Student: The target is a YhcU family protein from Bacillaceae: MKIMYAVTPEQENYMHYLLHYFYTDIFPYYFDDEQIRQFEELGILSLDHEHVTYNGTMKEAFQIISALQSLITVIEHIGEHGEHEQYEWLFERNQNILARHGITFPFQARQFTRKRVLPCSMYVPATSQWVM

The starting binder is an antibody Fv, numbered sequentially along each chain: VH: EVQLVQSGAEVKKPGESLKISCKGSGYTFAKYELGWVRQMPGKGLEWMGDIIAELNLIYYSEKFKVQVTISADKSISTAYLQWSSLKASDTAMYYCARGDPKLGQAFAYWGQGTLVTVSS VL: DIVMTQTPLSLSVTPGQPASISCRSSQSLDNGTGKIYLHWYLQKPGQSPQLLIYEASNRAEGVPDRFSGSGSGTDFTLKISRVEAEDVGVYYCMQDLEAPITFGQGTKVEIK

Folding the sequences together gives this model.
């Protein structure tokens, strides 16, 4: 019974990867280091802090993963094209899904329309070579 | 004027494949949510899933996730709903519908429906 | 999933009389910003559904004034002030606060 409702280690790792992706590959293009540090302190995009593993169901895990993937897709599209109004509804729908699962994502779509150029020394592009 | 035109009625046997279509006109097809809704005979409306073709994002209701495939061809402004192996329980009316951002994403435009009958 | 429950499931109304349909959601459909993720549709016999009310209380274009929507949180109501023969059909509420999008079971309205 417990095993039938538990998320697999692979799914849990992928959720952590997607949450981390916002901090490494999204937020630096739109926010400064102090703002990002404040996001971490506020628990933005955090899973349950009191447990080592995610205790939700397989269905709930798929909902979270789908919402995170959709948000990444929307943000990257907005950053590329500079217009947010067409997909504000989709942005909001995915925020509502995350909020239902206790995951805070308190941003507006328009905050992702002005992608900035990062200093080269701050960018670490290779995932297999991630040491910084 | 926004229009959604669906492919014609289908009569099939269990185990056969099927792909039905919904062609949108009068708007930029790829930019809008296009959903599929099932109505079994004498029953209510069930959301099956939707697609935003520009983003290549596809959402499925959990109930239908393994039963159907939703896809689109942007070049001909057409969305598809597809079964690899039909069952008698797939007998239903299938609608496509477009969300409208000005109306809170409510489905303001509907196709005429495609009746799918699956019988031995 | 957000469960949408309609009452009554069937309604027989004398022409010219009011009708009222209730829709209850398993969780709140407003997110604290004043936006309400609840819509009403009418499916007339043999036709595709058509949008009546969006965001709980706004009439879609071309919808007569006799239709009105109200409610917030988890409780919503569609009212028809004077039912006419053309209002026969099945009425559905729908939420799109989150995927999966869900409909109520439908309320069949008939003329007596």
């Amino acid at each position: 019974m417990k095993i039938m409702y538990a998320v697999t280690p692979e799914q849990e790792n992928y959720m952590h990867y997607l949450l981390h992706y916002f901090y490494t590959d999204i937020f630096p293009y739109y926010f400064d280091d102090e703002q990002i540090r404040q996001f971490e302190e506020l628990g933005i995009l955090s899973l349950d802090h009191e447990h080592v593993t995610y205790n939700g169901t397989m269905k709930e895990a798929f909902q979270i993963i789908s919402a995170l993937q959709s948000l990444i897709t929307v943000i990257e599209h907005i950053g590329e094209h500079g217009e947010h109004e067409q997909y504000e509804w989709l942005f909001e729908r995915n925020q509502n899904i995350l909020a239902r699962h206790g995951i805070t994502f308190p941003f507006q779509a328009r905050q992702f329309t002005r992608k900035r150029v990062l200093p080269c020394s701050m960018y670490v592009p290779a995932t297999s070579q991630w040491v910084m | 004027e926004v229009q959604l035109v669906q492919s014609g009625a289908e009569v099939k046997k269990p185990g056969e494949s099927l792909k039905i279509s919904c062609k949108g006109s009068g708007y930029t097809f790829a930019k809008y949510e296009l959903g599929w809704v099932r109505q079994m005979p004498g029953k209510g409306l069930e959301w099956m899933g939707d697609i935003i073709a520009e983003l290549n994002l596809i959402y499925y209701s959990e109930k239908f996730k393994v039963q159907v495939t939703i896809s689109a061809d942007k070049s001909i402004s057409t969305a598809y709903l597809q079964w690899s192996s039909l069952k008698a329980s797939d007998t239903a009316m299938y609608y496509c519908a477009r969300g409208d951002p000005k109306l809170g994403q409510a489905f303001a435009y509907w196709g005429q429906g495609t009746l799918v009958t699956v019988s031995s | 999933d957000i469960v949408m429950t309609q009452t009554p499931l069937s309604l027989s109304v004398t022409p010219g009389q009011p009708a009222s349909i209730s829709c209850r959601s398993s969780q709140s459909l407003d997110n604290g910003t004043g936006k309400i993720y609840l819509h009403w549709y009418l499916q007339k016999p043999g036709q595709s559904p058509q949008l009546l009310i969006y965001e709980a209380s706004n009439r879609a274009e071309g919808v007569p004034d006799r239709f009105s929507g109200s409610g917030s949180g988890t409780d919503f109501t569609l009212k028809i002030s004077r039912v006419e023969a053309e209002d026969v059909g099945v009425y559905y509420c729908m939420q799109d606060l989150e995927a999966p999008i869900t409909f109520g079971q439908g309320t069949k309205v008939e003329i007596k």

How does it sit?

Tutor: All structures and binding effects here are computed, not measured. VH covers target S70, T73, H77, Y87 and W89, while VH E33 and VL D96 both form salt bridges to target R93. VL D1, K35 and E98 pair with target K59, E92 and R100, respectively.

Student: Is binding diminished in the VH Q105->D design?

Tutor: Yes, predicted binding is greatly diminished. The glutamine rests against target W89, whereas the aspartate design has no reliable pose. A shorter, charged side chain may suit that aromatic surface poorly.

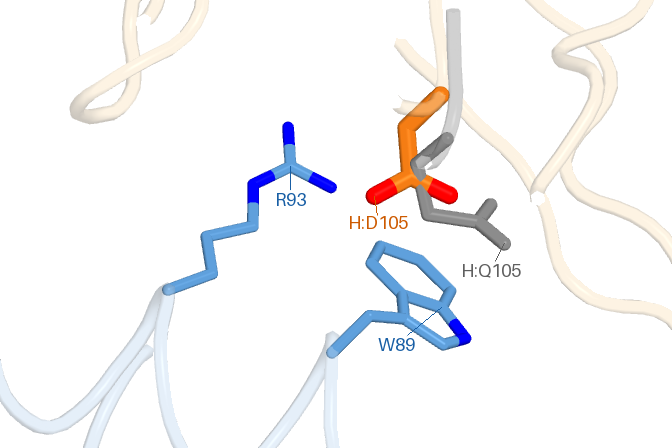
VH Q105->D with target W89 and R93; the old side chain is gray, the new one orange and target residues blue. In every panel, a dashed line is a polar contact in that particular model; only those that persist from model to model count as bonds in the text.

Student: Is VH E33->D and Q105->V with VL I101->Q an upgrade or a downgrade?

Tutor: A large predicted downgrade. Both original VH residues touch target W89, and VL I101 grazes target R93. Shortening VH E33 might strain its salt bridge, but with three replacements and no dependable pose, the cause stays open.

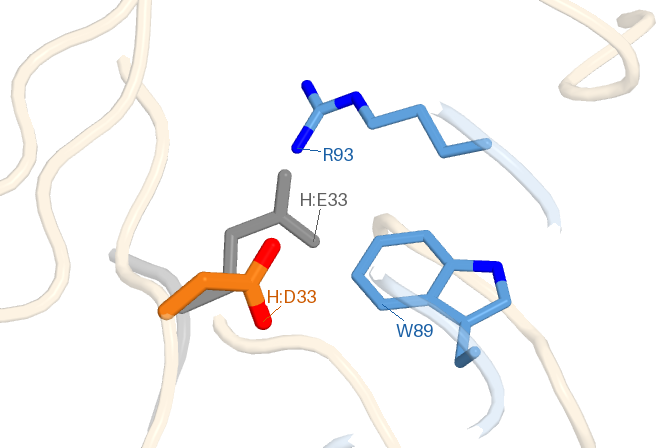
VH E33->D with target W89 and R93.

Student: Is the effect of VH L55->I with VL Y37->K positive, negative or null?

Tutor: Strongly negative for predicted affinity. Isoleucine keeps leucine's contacts with target H77 and Y87, but VH I52 loses its packing and VH E54 its hydrogen bond to that tyrosine. Lysine gives up VL Y37's faint contact with target E92 and N96. Either replacement could be responsible.

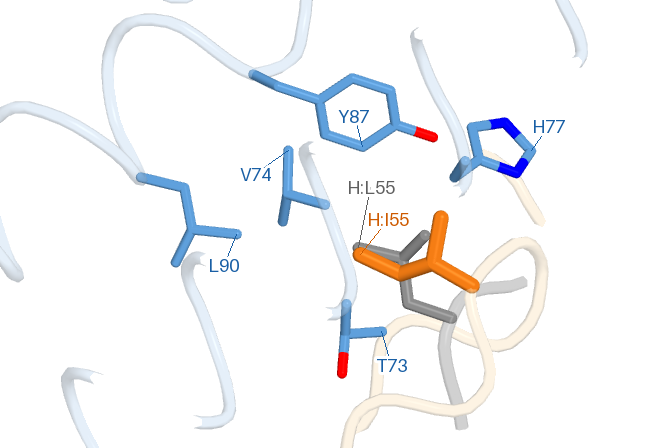
VH L55->I with target T73, V74, H77, Y87 and L90.

Student: VH E54->Q would impair recognition of the target. True?

Tutor: True, predicted recognition is impaired. Both side chains lie against target H77 and hydrogen-bond to target Y87, and VH K31 even gains a salt bridge to target E83. The contacts don't explain the loss, though the negative charge itself may matter.

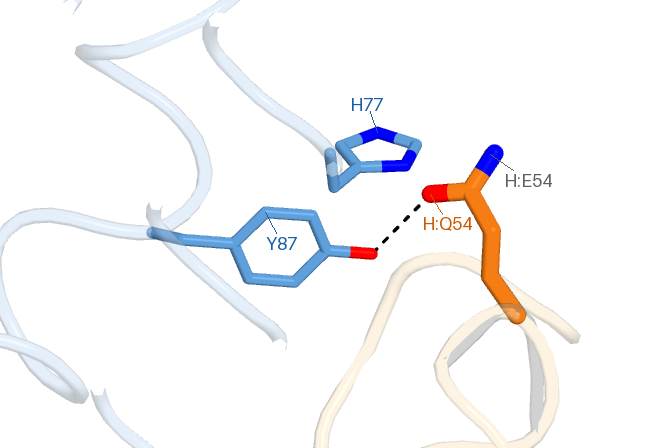
VH E54->Q with target H77 and Y87.

Student: What's the verdict on VH Y32->R?

Tutor: Unfavorable, with much weaker predicted binding. The tyrosine only brushes target Q86, yet the arginine design cannot be placed with confidence. Perhaps the ring supports its own loop.

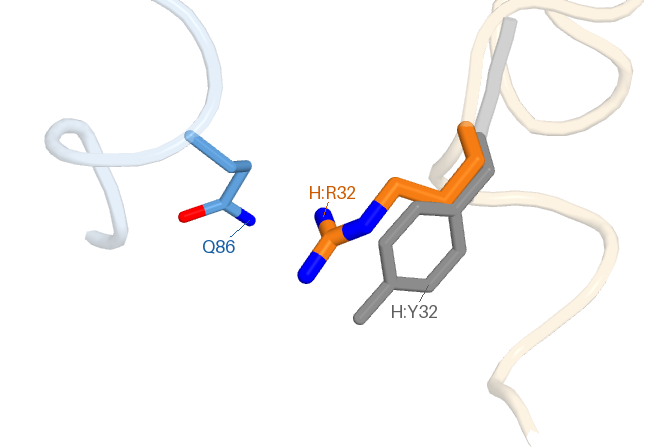
VH Y32->R with target Q86.

Student: Is binding preserved, improved or reduced following VH Q105->N with VL Y37->L and L97->M?

Tutor: Improved in the prediction, making this the current lead. Asparagine keeps a neutral amide against target W89. Methionine still lies against target N96, though without the earlier backbone hydrogen bond, and VL L37 loses the tyrosine's light contacts. Elsewhere, VH L55 reaches target T73, VH P101 meets target W89, and VL N31 hydrogen-bonds to target E92. No single replacement can take the credit.

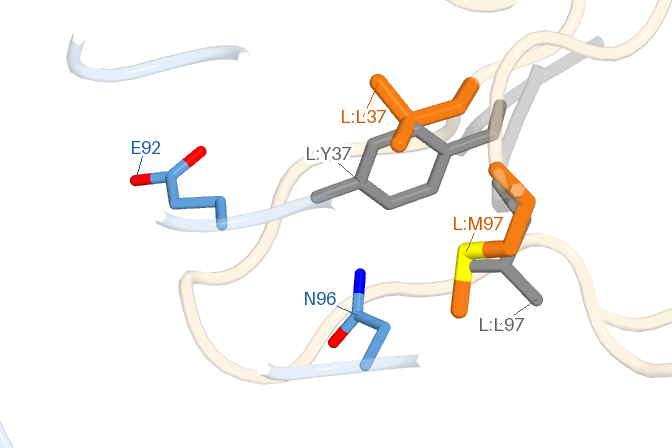
VL L97->M and Y37->L with target E92 and N96.

Student: Does adding VH Y32->L, L57->W and Y59->H diminish binding?

Tutor: Yes, predicted binding falls sharply. In the current lead, VH Y32 skims target Q86, VH L57 touches target T73, and VH Y59 hydrogen-bonds to target S70 while resting on target L90. No trustworthy pose emerges afterward. Tryptophan may crowd the helix, or histidine may fall short of the serine.

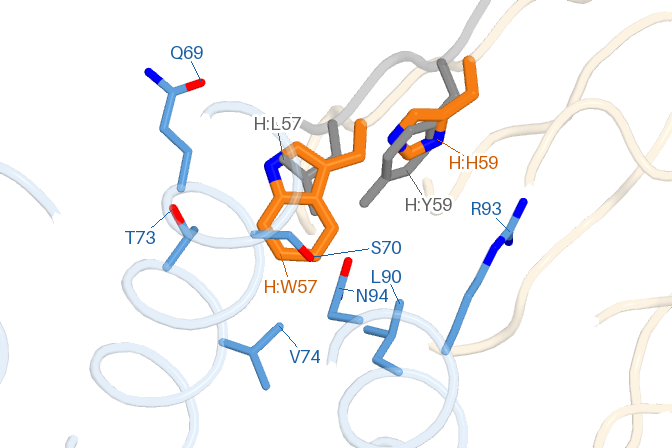
VH L57->W and Y59->H with target residues including S70, T73 and L90.

Student: Is VH N56->G an upgrade or a downgrade?

Tutor: A predicted upgrade, and it joins the current lead. Neither residue makes lasting contact with the target, so contacts offer no explanation. Glycine may ease a turn in the loop carrying VH E54, L55 and L57.

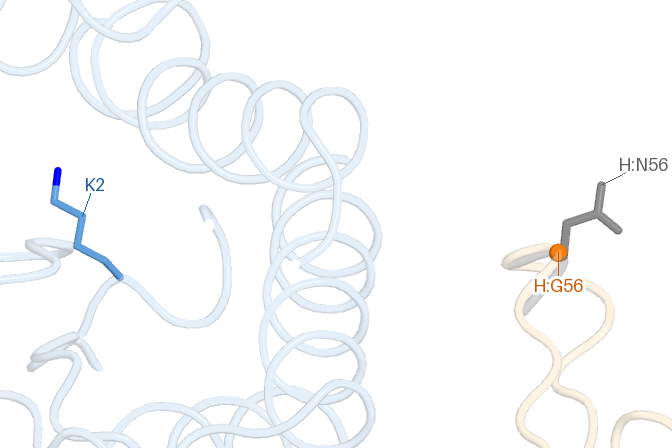
VH N56->G with target K2.

Student: Is the effect of VL L37->Y and A99->T positive, negative or null?

Tutor: Positive for predicted affinity, and both carry forward. The restored tyrosine hydrogen-bonds to target N96, which leucine's side chain cannot do. Threonine, like alanine, only grazes target Q63, R93 and I97. VL D96 and M97 gain backbone hydrogen bonds to target R93 and N96, respectively, while VL N31 and T33 let go of target E92. The tyrosine is a plausible contributor, but its effect isn't isolated.

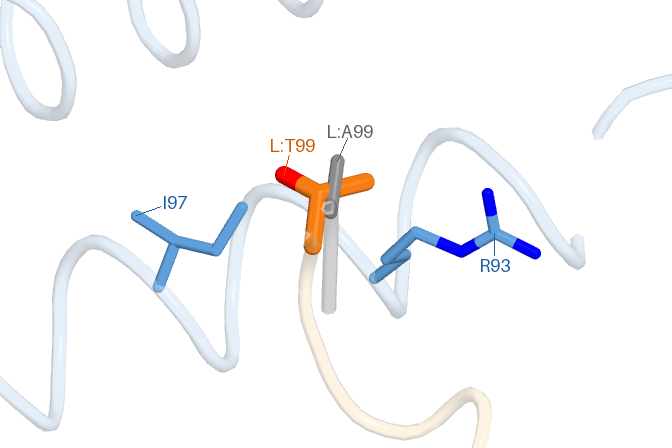
VL A99->T with target R93 and I97.

Student: VH K31->M and E54->M with VL I101->P would impair recognition. True?

Tutor: True, and severely, by prediction. VH M31 lies against target Q86 and keeps the backbone hydrogen bond there, but loses the one to target Y87. VH M54 still touches target H77 but lacks glutamate's hydrogen bonds to target H77 and Y87. Proline drops a faint contact with target R93. The lost polar bonds may account for much of the decline.

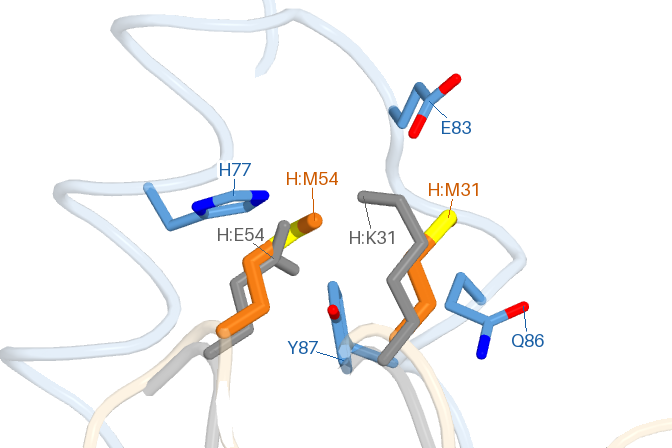
VH K31->M and E54->M with target H77, E83, Q86 and Y87.

Student: What's the verdict on VH E54->I alone?

Tutor: Unfavorable, with weaker predicted binding. Isoleucine stays against target H77 but makes neither hydrogen bond, and VH I52 slips off target Y87. Since glutamine also falls short, this site seems to prefer a carboxylate to either a neutral amide or a hydrocarbon.

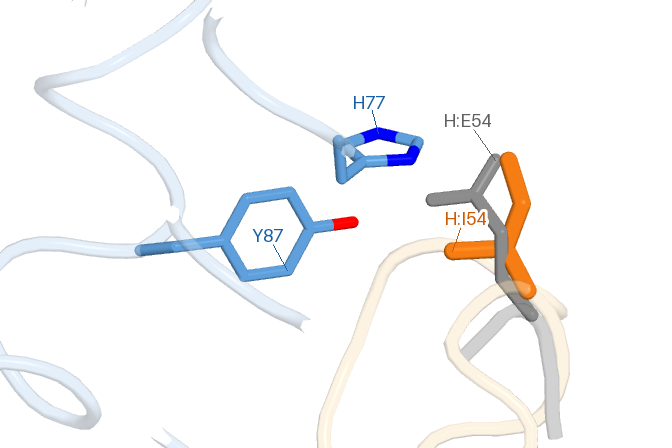
VH E54->I with target H77 and Y87.

Student: Is binding preserved, improved or reduced following VH A30->M and L57->N with VL I101->Q?

Tutor: Predicted binding is greatly reduced. Asparagine trades leucine's packing against target S70 and T73 for a hydrogen bond to that serine. VH position 30 and VL position 101 still only skim target Y87 and R93, respectively, and VL D96 and M97 lose their backbone hydrogen bonds. The new bond may be poor compensation, though the replacements can't be separated.

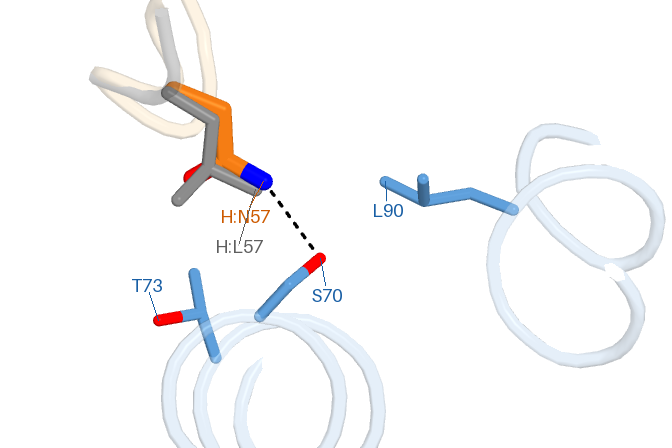
VH L57->N with target S70, T73 and L90.

Student: Is binding diminished with VH L55->I and P101->Q?

Tutor: Yes, it is expected to be far weaker. Isoleucine loses leucine's contact with target T73, and glutamine lies against target Q86, whereas proline meets target W89. VH K31 loses both backbone hydrogen bonds. Both designs containing VH I55 separate VH I52 from target Y87, suggesting that branching near the backbone disturbs this loop, though neither tests it alone.

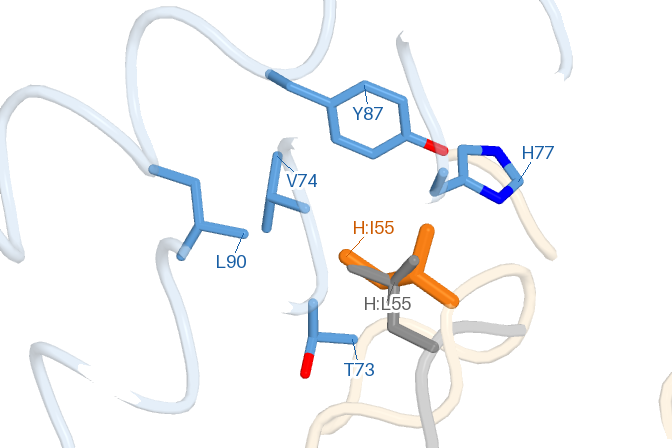
VH L55->I with target T73, V74, H77, Y87 and L90.

Student: Is VH E33->Y, I52->V and L57->I an upgrade or a downgrade?

Tutor: A large predicted downgrade. Tyrosine keeps the contact with target W89 but forfeits the salt bridge to target R93, which VH D50 picks up. The smaller valine holds target W89 but loses target Y87, while isoleucine retains target S70 and T73. VH K31's backbone bonds and VH P101's packing also vanish. A looser fit around the target's aromatic pair is a possible cause.

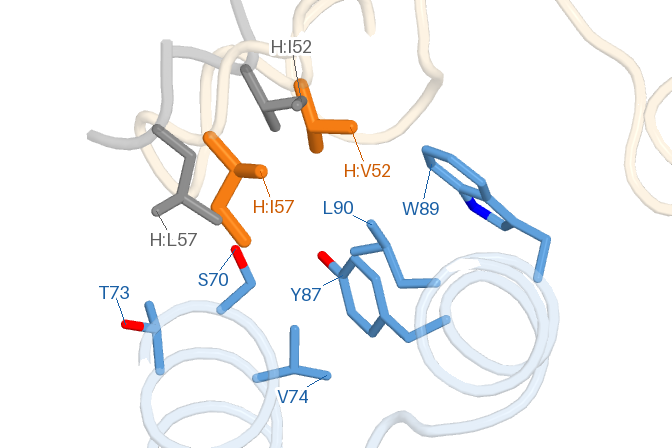
VH L57->I and I52->V with target residues including S70, T73, Y87 and W89.

Student: Which design comes out best?

Tutor: The one carrying VH N56->G and Q105->N with VL L97->M and A99->T, and with VL Y37 restored. It has a confidently modelled interface and far better predicted binding than the start: VH: EVQLVQSGAEVKKPGESLKISCKGSGYTFAKYELGWVRQMPGKGLEWMGDIIAELGLIYYSEKFKVQVTISADKSISTAYLQWSSLKASDTAMYYCARGDPKLGNAFAYWGQGTLVTVSS VL: DIVMTQTPLSLSVTPGQPASISCRSSQSLDNGTGKIYLHWYLQKPGQSPQLLIYEASNRAEGVPDRFSGSGSGTDFTLKISRVEAEDVGVYYCMQDMETPITFGQGTKVEIK

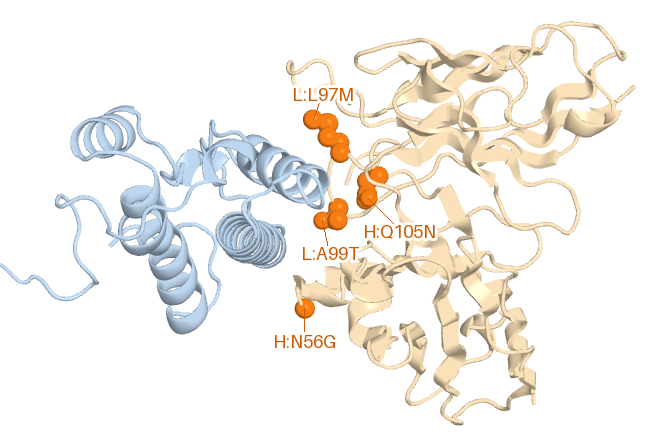
The final complex, with the target pale blue, the binder pale orange and side chains that differ from the start as orange spheres.

Student: What does this target want from a binder?

Tutor: The predictions favor close packing around target T73, H77, Y87 and W89, supplied by nonpolar VH I52, L55, L57 and P101 and a neutral amide at VH 105. They favor glutamate at VH 54 and glycine at VH 56, both supported by single replacements.

The best design also matches charges: acidic VH E33 and VL D96 face target R93, VL D1 and E98 face target K59 and R100, and basic VL K35 faces target E92. Tyrosines at VH 59 and VL 37 hydrogen-bond to target S70 and N96, and VH K31 makes backbone bonds with target Q86 and Y87.

The predictions argue against aspartate at VH 105, arginine at VH 32 and removing the charge at VH 54. More tentatively, since the evidence comes from combined replacements, avoid isoleucine at VH 55, swapping out VH E33 or L57, and anything that loosens the hold on target Y87.